An antibody Fv against a bacterial antibiotic biosynthesis monooxygenase

The binder covers a patch of helices and loops on a bacterial antibiotic biosynthesis monooxygenase, where small and hydrophobic side chains lie among charged ones.

Target sequence: MIVRTWGGRVPLEHEAGFHQHLLATGVADCRRRSGCLEVQVWRRRDEDGWVRFLLISWWQDRGVVRQYAGGDAETAVLYPGDERFGLVPDTTVTHYELVSEQAGSLTPPSRAAAP

Starting Fv: VH: EVQLVQSGPELKKPGASVKVSCKASGYTFTDYFINWVRQAPGQGLEWMGWIYTATGEPTYADDFKGRFVFSLDTSVSTAYLQISSLKAEDTAVYYCERFPVYPNWGQGTLVTVSS VL: DIQVTQSPSSLSASVGDRVTITCITSTDVRNLVNWYQQKPGKVPKLLISGASRLEPGVPSRFSGSGSGTDFTLTISSLQPEDVATYYCLQAMHSPYTFGQGTKVEIK

Numbering runs sequentially along each chain. Binder residues and edits carry VH or VL, and unprefixed residues are the target's. At the start, CDR-H3 lies against T25, A28 and Y79, and both chains gather around P80. VH E57 forms a salt bridge with R84, VL R53 with D29, and VL E55 with R32 and R33.

All structures and outcomes here are computed predictions, with nothing measured in a laboratory. Each design is built on the current lead, initially the starting Fv, and compared with it.

Is the variant with VH Y52F, VH P100N and VH Y102S predicted to be the better binder? No, it is comparable, and the edits are not kept. VH F52 rests on R84 and F85 as the tyrosine did, so the hydroxyl seems dispensable. VH N100 adds a hydrogen bond to the P80 backbone. The smaller VH S102 gives up A28, which VH V101 picks up.

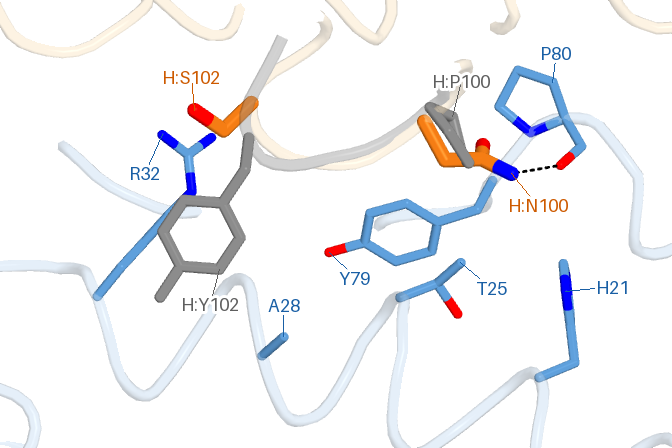
VH P100N and VH Y102S near T25, A28, R32 and P80, with old side chains gray, new ones orange and target residues blue. These views use one predicted model apiece and draw its polar contacts as dashes; the text counts only contacts that most of the models share.

How do VH A54G, VH V101P and VL A91I affect recognition? Predicted recognition suffers. VH G54 loses only a glancing touch on Q20, and VH P101 and VL I91 keep their predecessors' partners. Nearby, however, VL L32 leaves Y79 and P80, and VL Y96 loses its hydrogen bond to the G81 backbone. The bulkier isoleucine may crowd this loop, though no edit is isolated.

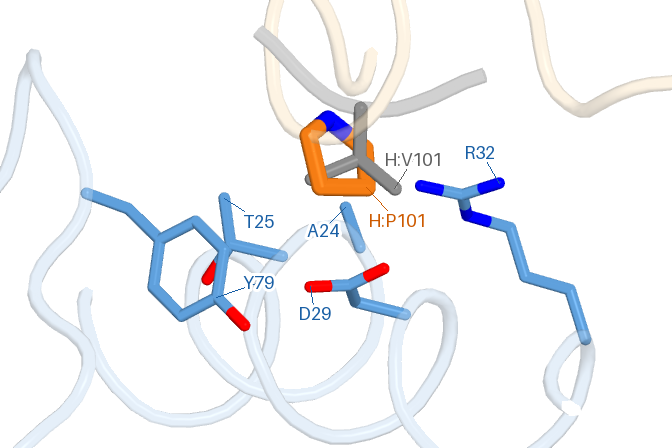
VH V101P with T25, D29 and Y79.

Should the combination of VH V101S, VL R53K and VL M92Q be avoided? Yes, predicted binding drops sharply. The small, polar VH S101 loses valine's packing against T25, D29 and Y79. VL K53 keeps the D29 salt bridge and hydrogen-bonds to Y79, but loses arginine's bond to the Y68 backbone. VL Q92, like the methionine, only grazes E83. Lost hydrophobic packing is a plausible cause.

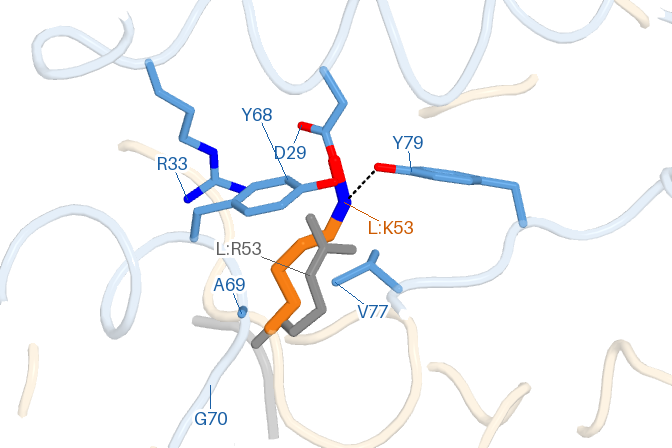
VL R53K with D29, R33, Y68, V77 and Y79.

What happens to binding with VH E57R, VH P100F and VL E55L? It is predicted to decrease greatly. VH R57 replaces a salt bridge to R84 with a like charge, and VL L55 cannot pair with R32 or R33. VH F100 contacts A24 and A28 instead of T25 and P80. Removing both acids probably suits these arginines poorly.

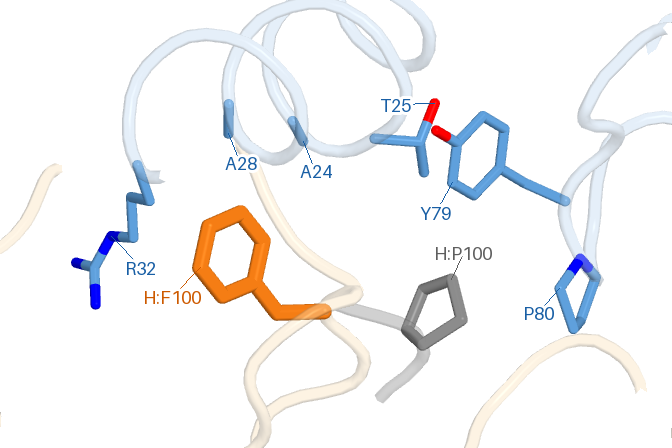
VH P100F with A24, T25, A28 and P80.

Do VH Y32V, VH F33W and VH Y102D make a better binder? No, the prediction is about level, and the current lead stays. VH V32 loses A24, VH W33 packs against H21 instead of R84, and VL Y96 loses its hydrogen bond to E83. VH D102 gives up A28 but forms a salt bridge with R32, so gains and losses may cancel.

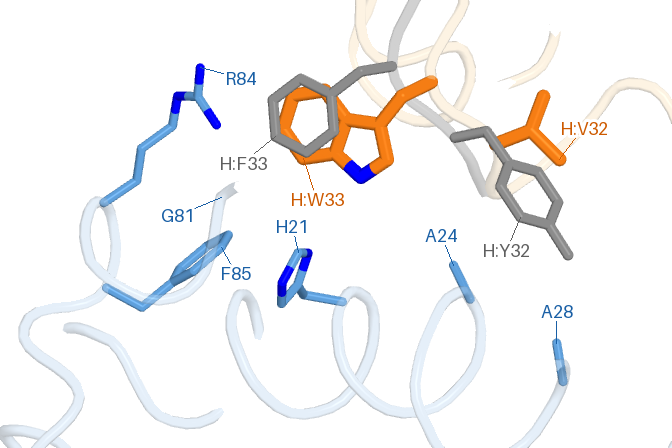
VH F33W and VH Y32V with H21, A24 and R84.

What is the effect of VH E57L, VL R53V and VL A91L on recognition? Predicted recognition suffers badly, and the binder cannot be placed reliably. There are no new contacts to read, but hydrophobic side chains cannot replace the salt bridges from VH E57 to R84 and VL R53 to D29. VL L91 also adds bulk where alanine met P80.

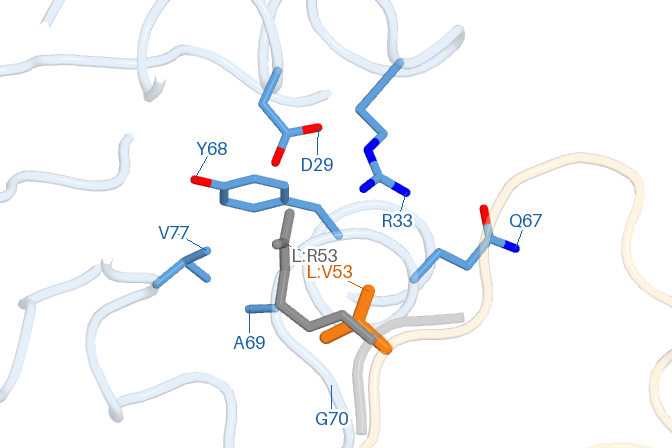
VL R53V with D29, R33, Y68 and V77.

Is it best to avoid VH F33L, VH Y102M and VL E55R together? Yes, modelled binding falls steeply. VL R55 puts a positive charge beside R32, where glutamate paired with both R32 and R33, and likely repels it. VH M102 loses the tyrosine's hold on A28 and R32, while VH L33 trades R84 for A24.

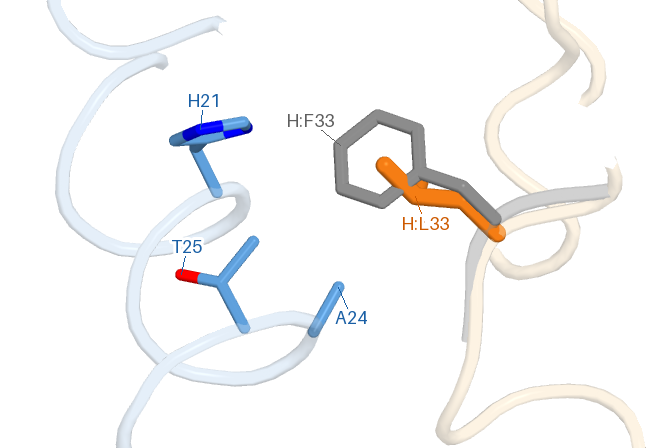
VH F33L with H21, A24 and T25, the old binder laid onto the new pose.

If VH W50K, VH E57D and VH V101I go in, what happens to binding? Predicted binding stays put, and the edits are left behind. VH K50 exchanges packing on G81 for a salt bridge with E83. VH D57 still pairs with R84, and VH I101 keeps valine's partners, each preserving the original chemistry. The new bridge may offset VL contacts lost at Y79, P80 and G81.

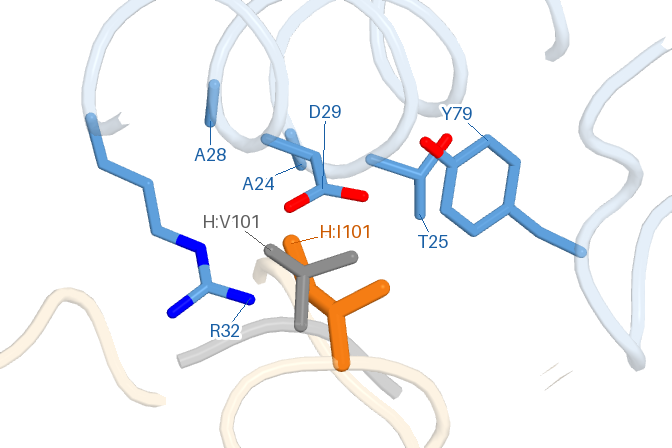
VH V101I with T25, D29 and Y79.

Does the design with VH Y52D, VH V101I and VL Y96E come out ahead? No, it is predicted to be far worse. VH D52 loses the ring's contacts with R84 and F85. VL E96 only brushes P80 and loses the hydrogen bonds to G81 and E83. VH I101 extends to A28 and R32 and was tolerated before, so the two lost tyrosines are likelier causes.

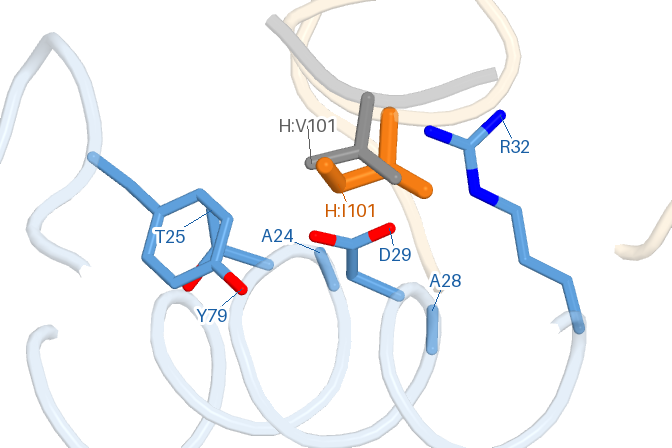
VH V101I with T25, A28, D29, R32 and Y79.

How does recognition respond to VH W50F, VH Y102F and VL Y96M? It worsens in the prediction. VH F50 contacts R84 instead of G81, and VH F102 keeps R32 but not A28. VL M96 has neither ring nor hydroxyl, so it scarcely reaches P80 and bonds to neither G81 nor E83, again suggesting that this tyrosine matters.

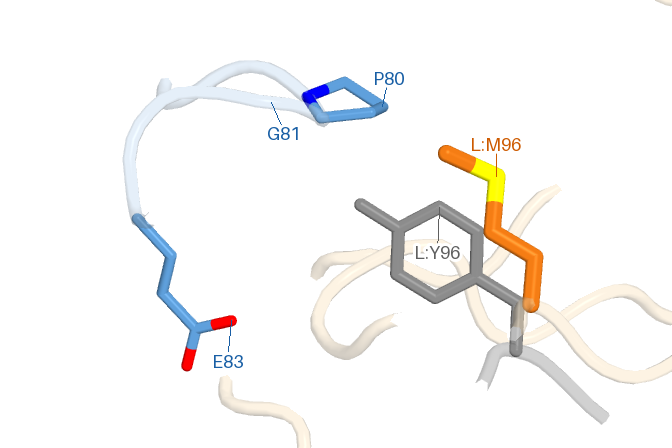
VL Y96M with P80, G81 and E83.

Should VH T30D, VH Y32F and VH Y102S be avoided as a set? Not necessarily; they are predicted to be neutral, though they are not kept. VH position 30 bonds to Q20 through its backbone, which aspartate preserves. VH F32 still meets A24, and VH S102 hydrogen-bonds to R32 while VH V101 takes over A28.

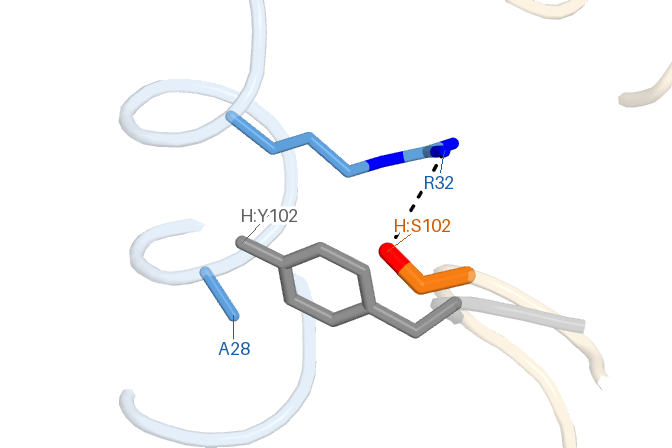
VH Y102S with A28 and R32.

Where does binding go with VH Y52R, VH T55I and VL S94E? It is predicted to hold steady, leaving the current lead in place. VH R52 trades packing on R84 and F85 for a hydrogen bond to H21, which may offset its like charge near R84. VH positions 55 and 94 of VL remain marginal to the interface, while VH F33 switches from R84 to H21 and A24.

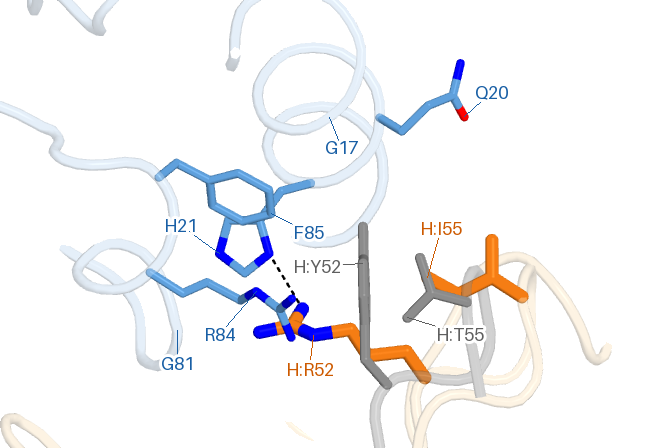
VH Y52R and VH T55I with H21, R84 and F85.

Is the variant with VH F33Y, VH Y52F and VL A91G the better binder? Yes, it is predicted better and becomes the current lead, carrying all three edits forward. Where phenylalanine only packed against R84, VH Y33 hydrogen-bonds to both H21 and R84. VH F52 moves from R84 and F85 to Q20, H21 and A24. VL G91 eases off P80, and the VL S94 backbone gains a bond to E83. The new hydroxyl is an appealing explanation, but its share cannot be separated.

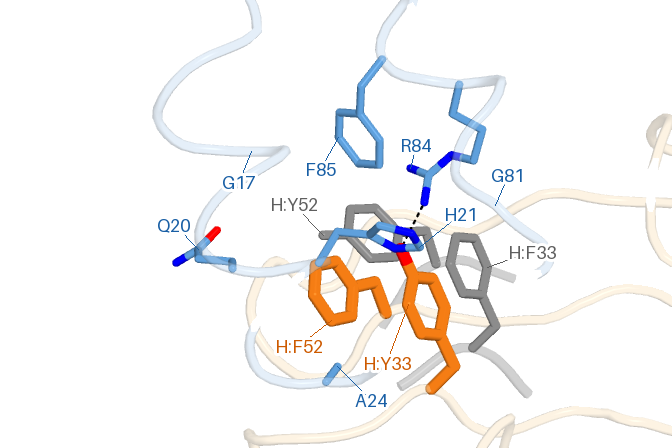
VH Y52F and VH F33Y with Q20, H21, A24, R84 and F85.

What do VH D31W, VL R53V and VL Y96K do to recognition? Predicted recognition suffers severely, with no trustworthy placement on the target. VH D31 only grazed A24, but VL R53 paired with D29 and bonded to Y68, while VL Y96 engaged P80, G81 and E83. Replacing those two probably removes important anchors.

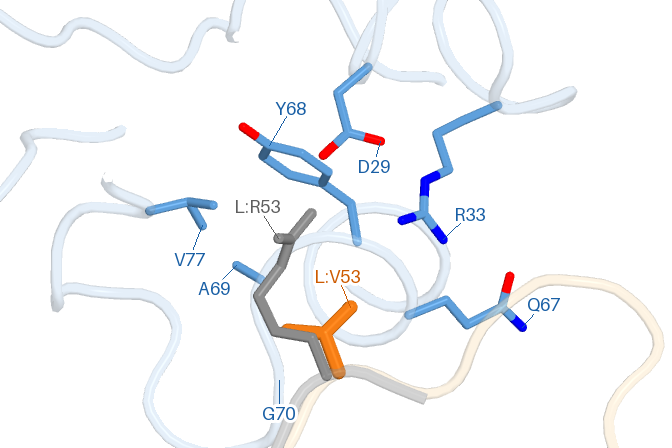
VL R53V with D29, R33, Y68 and V77.

Is there reason to avoid VH Y33F, VH A54L and VL E55T together? Yes, predicted binding drops. VH F33 loses the hydrogen bonds to H21 and R84, and VH F52 returns to R84 and F85, suggesting that the hydroxyl influences its neighbour's position. VL T55 also forfeits the salt bridges to R32 and R33, so the cause is uncertain. VH L54 adds packing against Q20.

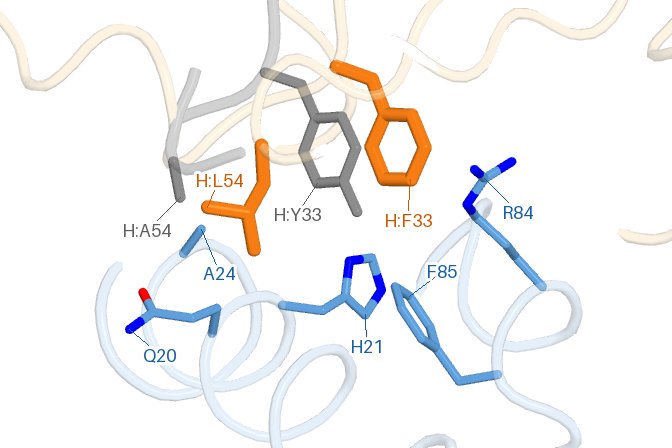
VH Y33F and VH A54L with Q20, H21 and R84.

What happens to binding with VH Y32F, VH P103S and VL H93K? It is predicted to increase, and this design becomes the current lead. VH F32 meets A28 as the tyrosine did, VH position 103 stays off the target, and VL K93, like the histidine, only skims E83. The VH V101 backbone gains a hydrogen bond to R32, perhaps because removing proline relaxes CDR-H3, but the edited residues' own contacts do not explain the gain.

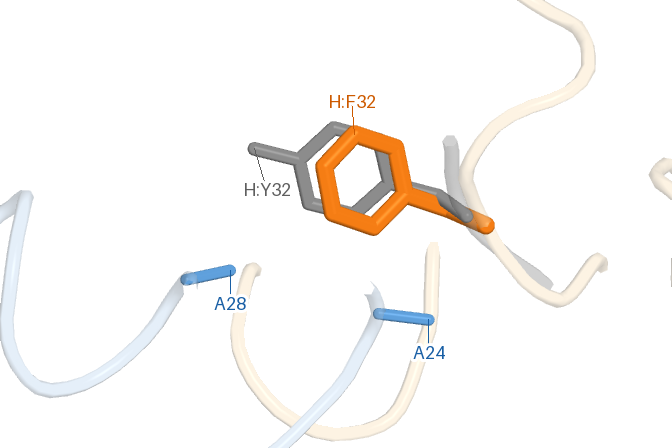
VH Y32F with A24 and A28.

That design is the best overall and is predicted to bind better than the start, with a confidently modelled interface. It carries VH Y32F, VH F33Y, VH Y52F, VH P103S, VL A91G and VL H93K.

Final Fv: VH: EVQLVQSGPELKKPGASVKVSCKASGYTFTDFYINWVRQAPGQGLEWMGWIFTATGEPTYADDFKGRFVFSLDTSVSTAYLQISSLKAEDTAVYYCERFPVYSNWGQGTLVTVSS VL: DIQVTQSPSSLSASVGDRVTITCITSTDVRNLVNWYQQKPGKVPKLLISGASRLEPGVPSRFSGSGSGTDFTLTISSLQPEDVATYYCLQGMKSPYTFGQGTKVEIK

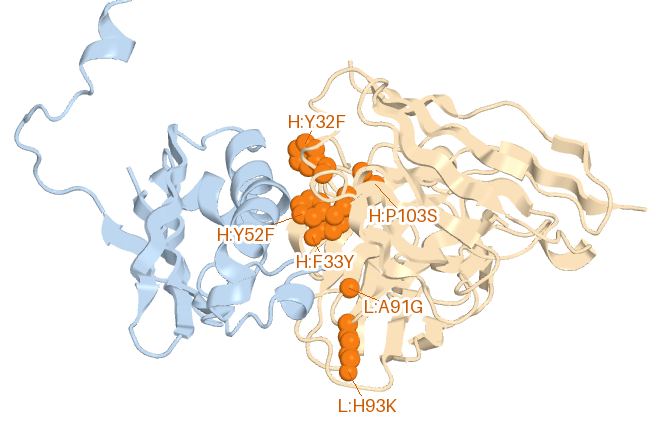
The final complex, with the target pale blue, the binder pale orange and side chains that differ from the start as orange spheres.

What does this target want from a binder? Since edits came in groups, each preference is an inference. The predictions favor matched charges: an acid at VH 57 for R84, glutamate at VL 55 for R32, and arginine at VL 53 for D29 and the Y68 backbone. They favor tyrosine at VH 33 to link H21 and R84, with phenylalanine beside it at VH 52, and tyrosine at VL 96 for P80, G81 and E83. VH 101 suits valine or isoleucine against T25 and Y79, and VL 91 suits glycine or alanine. VH 32 and VH 102 are more forgiving.

The predictions argue against removing or reversing those charges, replacing VL Y96, making VH 101 small and polar, or adding bulk at VL 91 beside P80.